# Side-chain changes in a minibinder against an HTH iclR-type domain-containing protein

The target was an HTH iclR-type domain-containing protein from Alphaproteobacteria.

Target sequence: MFWRALEQLHHWERENLPGADTAVGNEVLVWLLKSKSRPRPLKDLYRSSRFSEPTIRNCLKEFATLGFASIVSNGHDMRSRFALATPKLEVTVAEYRQRFQQVAELARAEAATRPSTSLPPQNSDVPGG

Starting binder sequence: MKPSKKEIEEELRRYERELPPKDPEIAAFAAAMLDQLKDSDTYSPEKALRLLKRYLAFEKAND

Predicted starting complex, target first:
Amino acid sequence: MFWRALEQLHHWERENLPGADTAVGNEVLVWLLKSKSRPRPLKDLYRSSRFSEPTIRNCLKEFATLGFASIVSNGHDMRSRFALATPKLEVTVAEYRQRFQQVAELARAEAATRPSTSLPPQNSDVPGG
Amino acid sequence: MKPSKKEIEEELRRYERELPPKDPEIAAFAAAMLDQLKDSDTYSPEKALRLLKRYLAFEKAND
């Protein structure tokens, strides 16, 4: 059932992915994923984002605490900080994508069989038709 | 703050009508959610839209 699978995906998301319920959390996650295995300067995120630097920094700190982000600095200069996605984030995102694809496949299968619509005479045998 | 049913419906229709080269699974997901909007007893469509948008953002980020 599509709605049950969707509810299961939502439940999994809340337990496994940080920032599911905030716009800044989602933006930071996407930015981290674009970094993949290459550290990127945090200033690039600050400049491209509509959110304030302190807001982004707090979000990154939470992600680092949870093991989803790795923040790398050059010694003691925190203004030259870099961030990248960790393997934990990459695995978790891959799992989300797989689970979503399963739900979308179910949606496609259910739409192909019997969509819930008003009762038109779709099975009427119109002579001559 | 919750978007209205109309706002959710409008956004889902955008994804449903997304032309190639987009995934047909995304269009089917959006169509299924539009059907669920007709049945207000089901899982929240706003949550489903958020899940879809997150998936699309992850796809874009992962190439």
């Amino acid at each position: 059932m599509f709605w049950r699978a969707l509810e299961q995906l939502h439940h999994w998301e809340r337990e496994n992915l940080p920032g599911a319920d905030t716009a800044v959390g989602n933006e930071v996650l996407v930015w981290l994923l674009k970094s993949k295995s290459r550290p990127r300067p945090l200033k690039d995120l600050y400049r491209s984002s509509r959110f304030s630097e302190p807001t982004i920094r707090n979000c990154l700190k939470e992600f680092a605490t949870l093991g989803f982000a790795s923040i790398v600095s050059n010694g003691h200069d925190m203004r030259s900080r870099f961030a990248l996605a960790t393997p934990k984030l990459e695995v978790t995102v891959a799992e989300y994508r797989q689970r979503f694809q399963q739900v979308a496949e179910l949606a496609r299968a259910e739409a192909a069989t019997r969509p819930s619509t008003s009762l038109p005479p779709q099975n009427s045998d119109v002579p001559g038709g | 703050m919750k978007p209205s049913k109309k706002e959710i419906e409008e956004e889902l229709r955008r994804y449903e009508r997304e032309l190639p080269p987009k995934d047909p699974e995304i269009a089917a997901f959006a169509a299924a959610m539009l059907d669920q909007l007709k049945d207000s007893d089901t899982y929240s469509p706003e949550k489903a839209l958020r899940l879809l948008k997150r998936y699309l953002a992850f796809e874009k980020a992962n190439d």

All structures and binding outcomes described here came from a prediction model, not from measurement.

## The face of binder helix 3

The first mutant combined Ala48Lys and Arg54Lys, and predicted binding was greatly reduced. In the binder's third helix, Ala48 had only grazed target Leu6, whereas Arg54 had formed a salt bridge with target Glu13, hydrogen-bonded to Asn26 and packed against Ala20 and Tyr96. Lysine keeps the charge but lacks arginine's broad hydrogen-bonding group. The mutant could not be placed confidently, and either change may have been responsible.

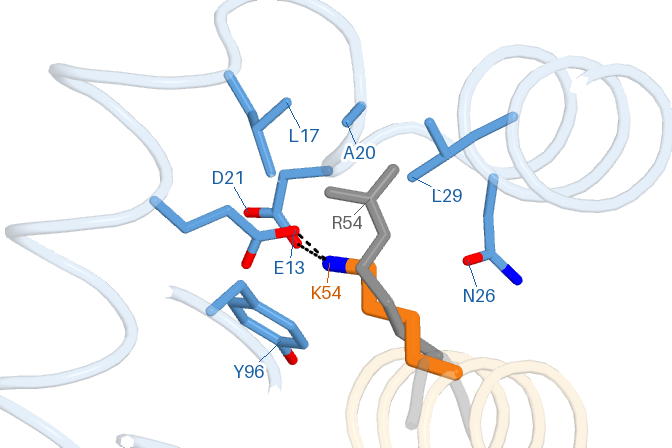
Arg54Lys near target Glu13, Asn26 and Tyr96, with the old side chain in gray, the new one in orange and target residues in blue. The close-ups each come from a single predicted structure, whose polar contacts are dashed; the text goes by what most predictions agree on, which may be fewer bonds.

Leu51Arg with Tyr55Thr also underperformed the parent sequence, the best design so far, in silico. Leu51 had nestled among target Leu6, Leu9, His10, Glu13 and Tyr96, while Tyr55 had lain against Arg97 and Phe100 and hydrogen-bonded to Gln101. No reliable arrangement emerged, plausibly because a charge entered a largely nonpolar site as an aromatic ring was removed.

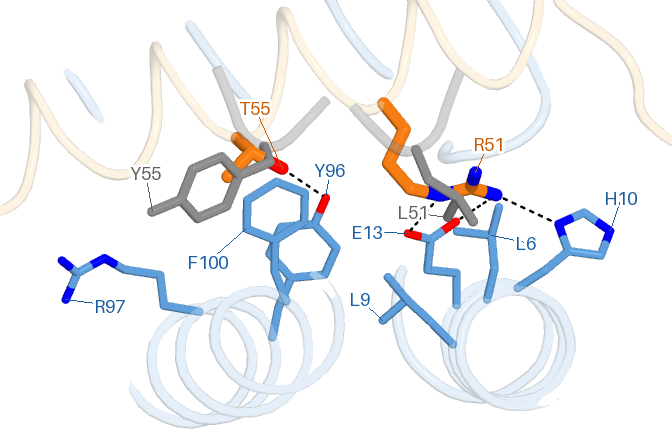
Leu51Arg and Tyr55Thr with target Leu6, Leu9, Tyr96 and Phe100.

## The margins of the interface

Lys38Arg left predicted binding essentially unchanged. Neither side chain at this helix 2 position made lasting contact with the target.

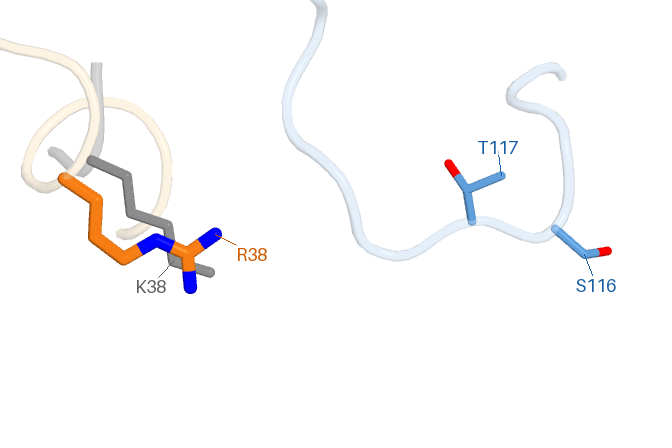
Lys38Arg with target Ser116 and Thr117.

The mutant carrying Lys47Asp and Ala48Ser was level with the parent sequence by the score. Asp47 packed against target His10, as lysine had, and added a salt bridge to Arg14, while Ser48 hydrogen-bonded to His10. These new polar contacts brought no net advantage.

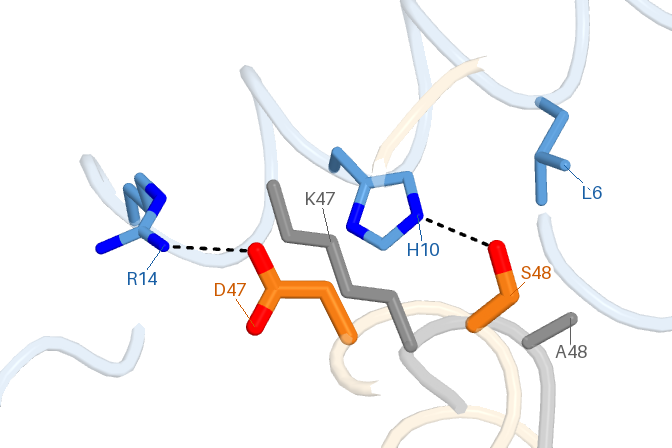
Lys47Asp and Ala48Ser with target Leu6, His10 and Arg14.

Ala28Glu, in helix 2, was predicted neither to improve nor to impair binding. Like alanine, the glutamate rested against target Arg108, forming no salt bridge despite their opposite charges. Elsewhere, binder Ala61 lost contact with target Leu33.

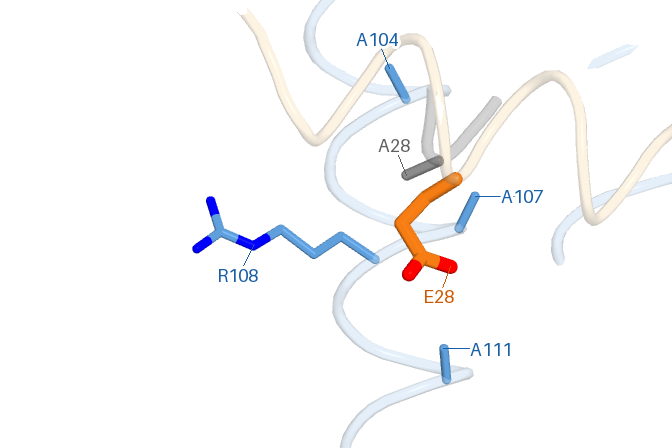
Ala28Glu with target Ala104, Ala107 and Arg108.

Ala61Val, near the end of helix 3, likewise made no appreciable difference in silico. Valine extended alanine's contact with target Leu33 to Lys34, but binder Phe58 lost touch with target Leu29. The parent sequence was therefore still the starting design.

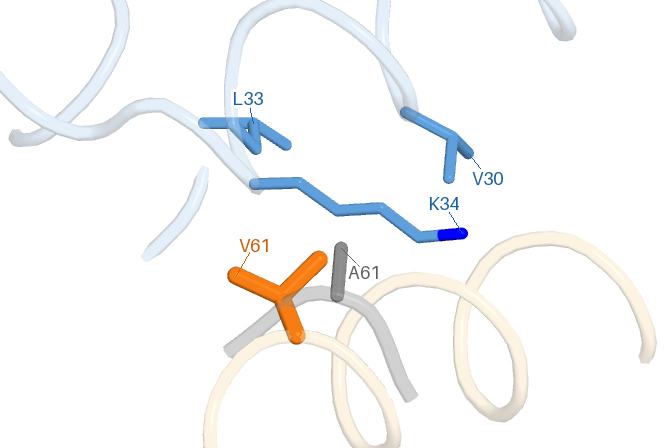
Ala61Val with target Val30, Leu33 and Lys34.

## Contacts along helices 2 and 3

Glu25Ser, Gln36Leu and Ala48Phe together improved predicted binding, and this mutant became the parent sequence. In helix 2, Glu25 had sat near the like charge of target Glu105; serine instead hydrogen-bonded to that residue and packed against Ala104 and Arg108. Leu36 reached target Phe2 and Trp3, where glutamine had made no stable contact, and Phe48 turned a glancing contact with target Leu6 into proper packing. Both relief of repulsion and added nonpolar contact may have helped, but their contributions were not separated.

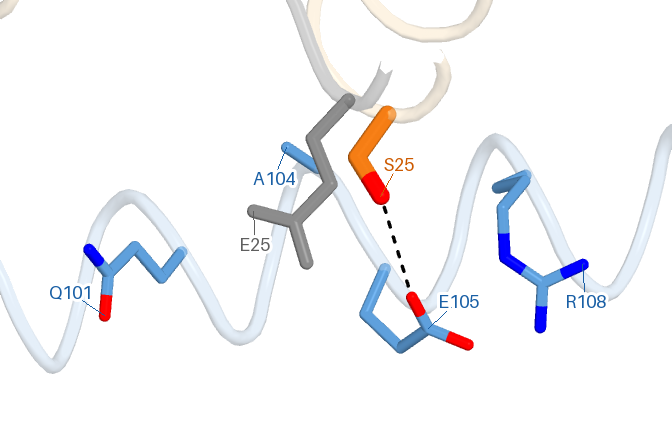
Glu25Ser with target Gln101, Ala104, Glu105 and Arg108.

With Tyr43Lys and Phe58Ile, predicted binding was about the same. The loop residue at binder position 43 gave up its contact with target Trp3. Ile58 retained phenylalanine's packing against target Leu33, Tyr96 and Arg97, though not Val93, suggesting that a smaller hydrophobic residue could serve here. The changes were not kept.

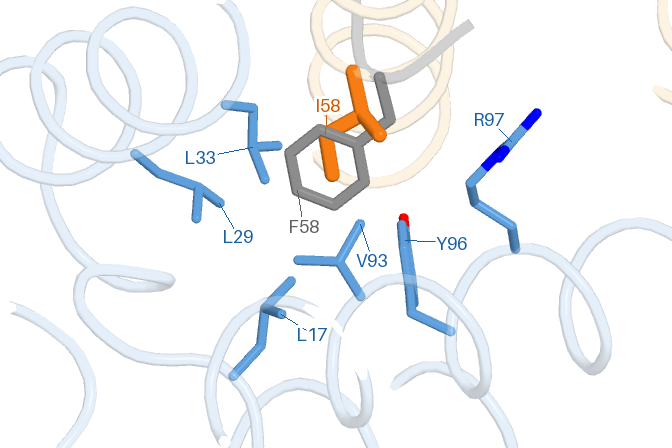
Phe58Ile with target Leu33, Val93, Tyr96 and Arg97.

The mutant bearing Lys47Arg and Asn62Leu outperformed the parent sequence in silico and replaced it. Where lysine had only packed against target His10, Arg47 also hydrogen-bonded to it and formed a salt bridge with Glu7. Leu62, like asparagine, lay against target Arg97, whose aliphatic stem may suit a nonpolar neighbor. Neither change was tested alone.

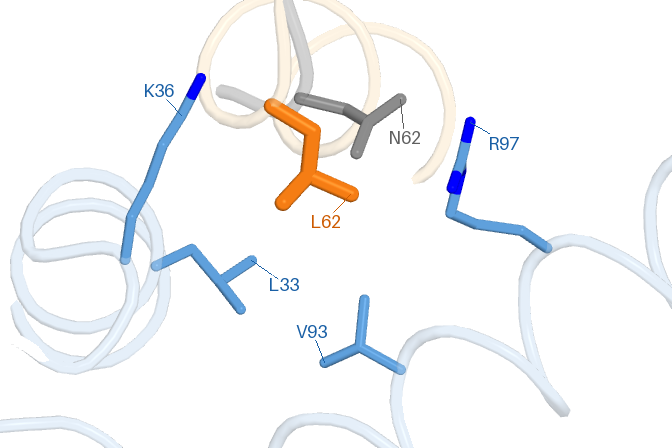
Asn62Leu with target Leu33, Val93 and Arg97.

Predicted binding was unchanged by Pro24Glu. At the start of helix 2, neither proline nor glutamate engaged the target consistently.

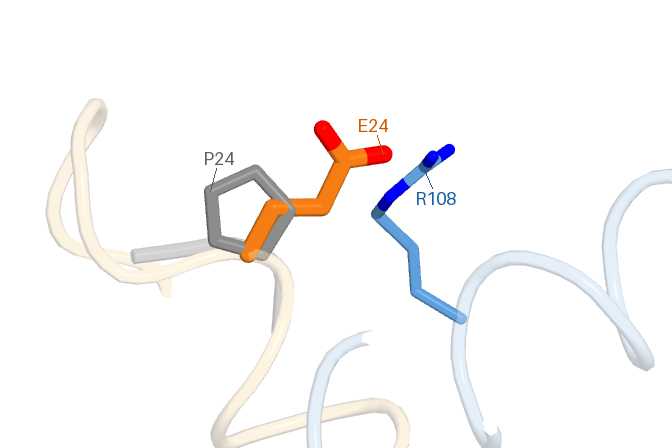
Pro24Glu with target Arg108.

Leu34Phe, Glu59Tyr and Leu62Ser in combination were predicted to impair binding severely. Binder position 34 stayed clear of the target, and Ser62 still touched target Arg97, but Tyr59 merely brushed that arginine, with which glutamate had formed a salt bridge. Binder Phe48 also lost its packing on target Leu6, and binder Arg47 its hydrogen bond to His10. The missing charge pair was a plausible cause, although the other changes could have contributed.

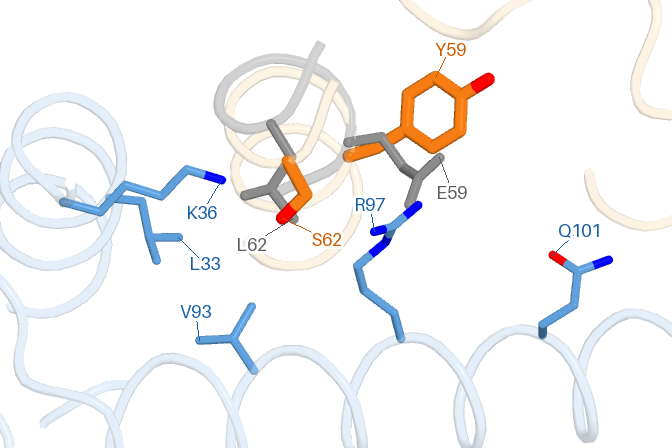
Leu62Ser and Glu59Tyr with target Val93, Arg97 and Gln101.

## The hydrophobic patches and their polar neighbors

A mutant with Phe29Val, Lys38Ile and Phe58Trp was far inferior by the score, and its position on the target was uncertain. Binder Phe29, in helix 2, had covered target Phe2, Leu6, Phe100, Val103 and Ala104, while Phe58 had occupied a site lined by target residues including Leu17, Leu29, Val30, Leu33 and Tyr96. Valine may have underfilled the first site, or tryptophan overfilled the second. Lys38 had lain outside the interface.

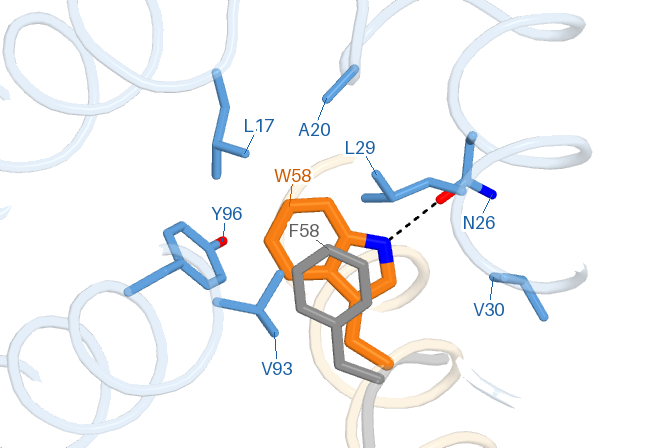
Phe58Trp with target Leu17, Leu29, Val30, Val93 and Tyr96.

Arg54Gly alone reduced predicted binding. Glycine barely reached target Asn26, forfeiting the salt bridge to Glu13, the hydrogen bonds to Asn26 and the Ala20 backbone, and the packing on Tyr96. Together with the earlier lysine mutant, this suggested that the site suited arginine's reach and multiple hydrogen-bond donors, although glycine may also have weakened the helix.

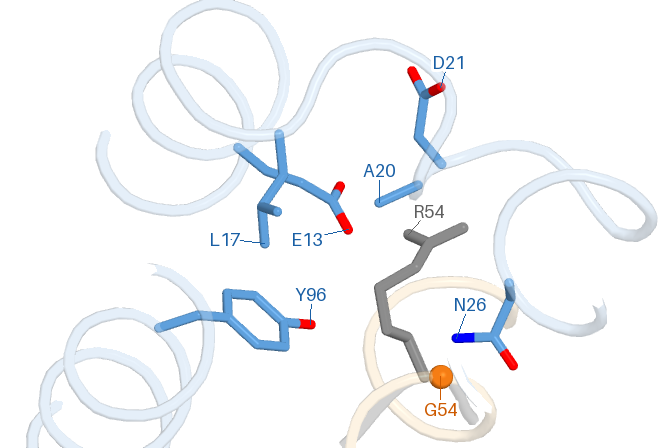
Arg54Gly with target Glu13, Ala20, Asn26 and Tyr96.

Leu51Ile paired with Leu62Gln underperformed in silico. Ile51 kept the backbone hydrogen bond to target Tyr96 and the contacts with Leu9 and His10, but exchanged packing on Glu13 and Tyr96 for Phe100. Gln62 still lay against target Arg97. Branching near the backbone may have fitted position 51 poorly, though the more polar residue at 62 could share the blame.

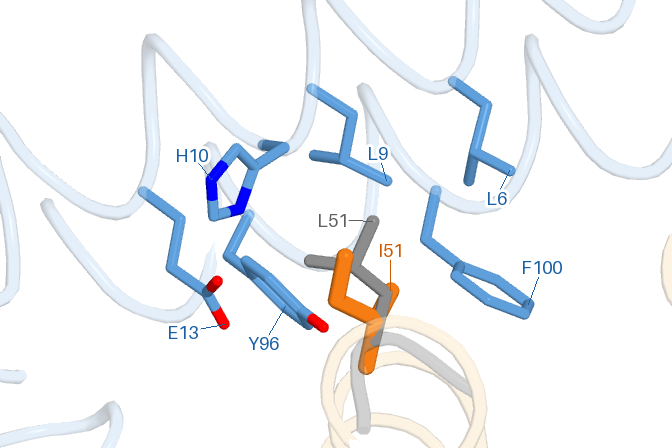
Leu51Ile with target Leu9, His10, Glu13, Tyr96 and Phe100.

Pro24Ser performed much like the parent sequence in silico. Serine made only fleeting contact with target Arg108, again suggesting that this side chain mattered little.

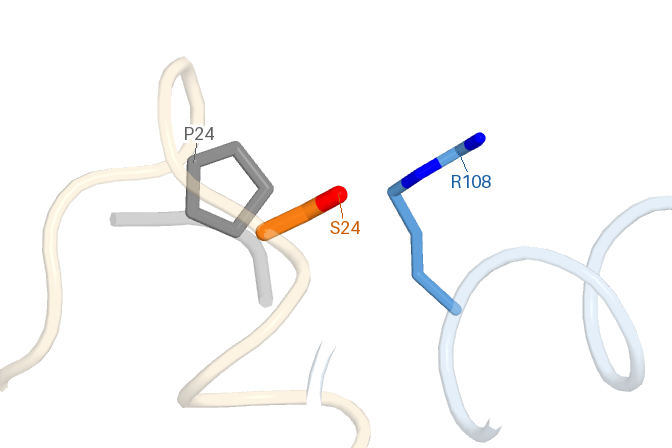
Pro24Ser with target Arg108.

Phe29Leu, Arg47Lys and Arg50Lys were jointly predicted to impair binding. Leu29 packed against target Phe100, Ala104 and Ala107, but no longer touched Phe2, Leu6 or Val103. Lys47 lacked arginine's salt bridge to target Glu7 and hydrogen bond to His10, while binder position 50 remained marginal. The losses at either 29 or 47 could have explained the result.

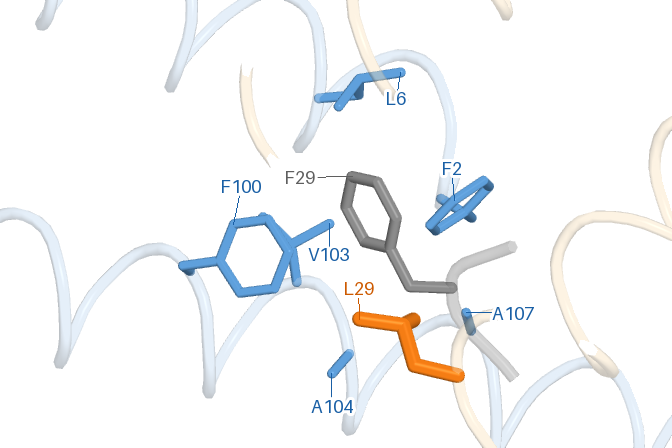
Phe29Leu with target Phe2, Leu6, Phe100, Val103 and Ala104.

## The surfaces around target Phe2 and Leu9

Ala32Leu was inferior to the parent sequence by the score. Alanine, in helix 2, had packed against target Phe2, and leucine reached Ala107 as well, yet binder Arg47 lost its hydrogen bond to target His10. The extra bulk may have disturbed how the binder was seated.

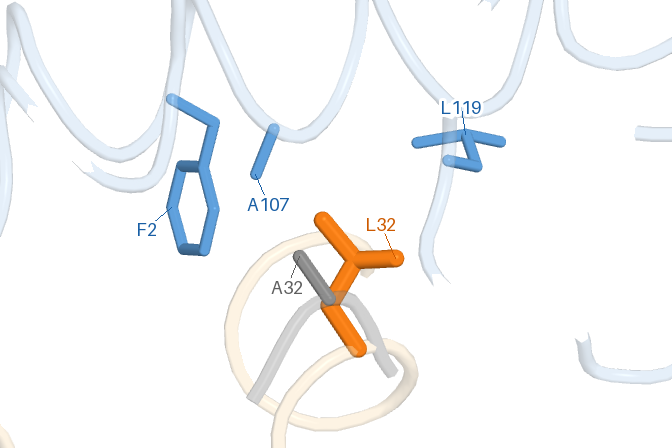
Ala32Leu with target Phe2, Ala107 and Leu119.

Ala32Gly improved predicted binding and was carried into the parent sequence. Glycine scarcely touched target Phe2 and Ala107, but nearby contacts shifted: binder Ala28 moved from target Ala107 to Ala104, and binder Ser25 from Ala104 to Gln101. Binder Arg54 also gained packing on target Glu13. The order of glycine, alanine and leucine suggested that less bulk let helix 2 settle more favorably, despite glycine's usual cost to helix stability.

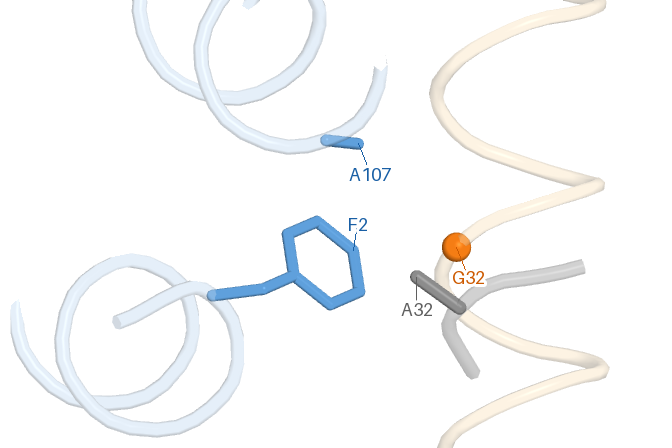
Ala32Gly with target Phe2 and Ala107.

Leu51Thr sharply reduced predicted binding. Threonine hydrogen-bonded to target His10, touched Phe100 and preserved the backbone bond to Tyr96, but lost leucine's packing against Leu9, His10, Glu13 and Tyr96. As a single change, it gave the clearest evidence for this position. Leucine's shape and nonpolar character both appeared to matter, consistent with the arginine and isoleucine mutants.

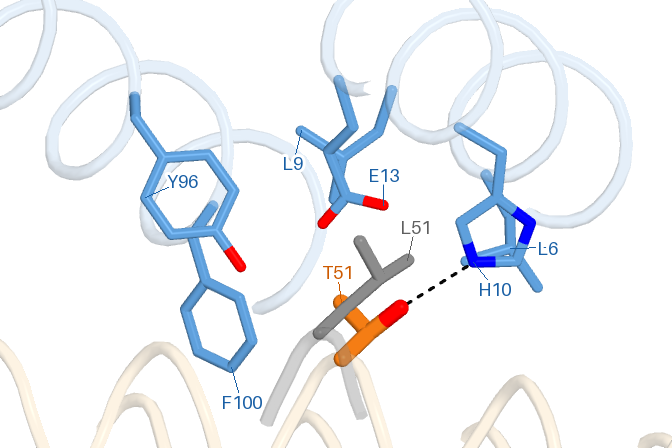
Leu51Thr with target Leu9, His10, Glu13, Tyr96 and Phe100.

## The assembled interface

The best design carried Glu25Ser, Ala32Gly, Gln36Leu, Lys47Arg, Ala48Phe and Asn62Leu. It was far superior to the starting design by the score, and its interface was modelled with confidence.

Final binder sequence: MKPSKKEIEEELRRYERELPPKDPSIAAFAAGMLDLLKDSDTYSPERFLRLLKRYLAFEKALD

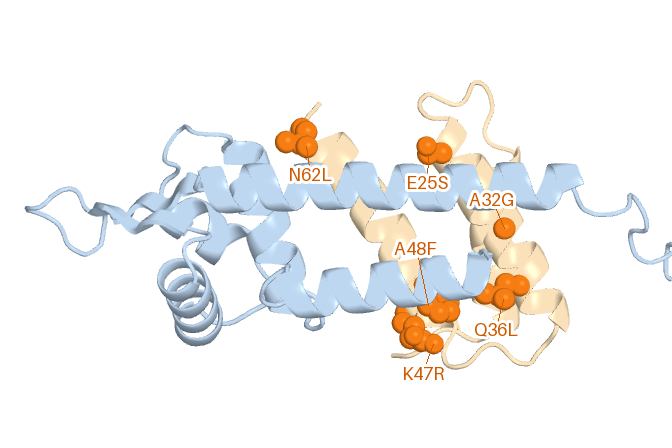
The whole final complex, with the target in pale blue, the binder in pale orange and side chains differing from the start as orange spheres.

The predictions favored a hydrophobic center bordered by well-placed charges. Single changes supported binder Leu51 against target Leu9, His10 and Tyr96, binder Arg54 against target Glu13, Ala20 and Asn26, and a minimal residue at position 32. Combined changes pointed, less firmly, to phenylalanine at 29 against target Leu6, Phe100 and Val103, tyrosine at 55 beside target Phe100 and Gln101, and phenylalanine or isoleucine at 58 against target Leu33 and Tyr96.

At the edges, the favored designs had a small uncharged residue at binder position 25, hydrophobic residues at 36, 48 and 62, and arginine at 47 facing target Glu7. They also retained Glu59, which had paired with target Arg97 earlier in the series. The substitutions tried at 24, 28 and 61, and arginine at 38, made little difference. The predictions argued against replacing Leu51 with polar or beta-branched residues, removing the Arg54 side chain or adding bulk at 32, and more tentatively against shrinking Phe29 or enlarging Phe58.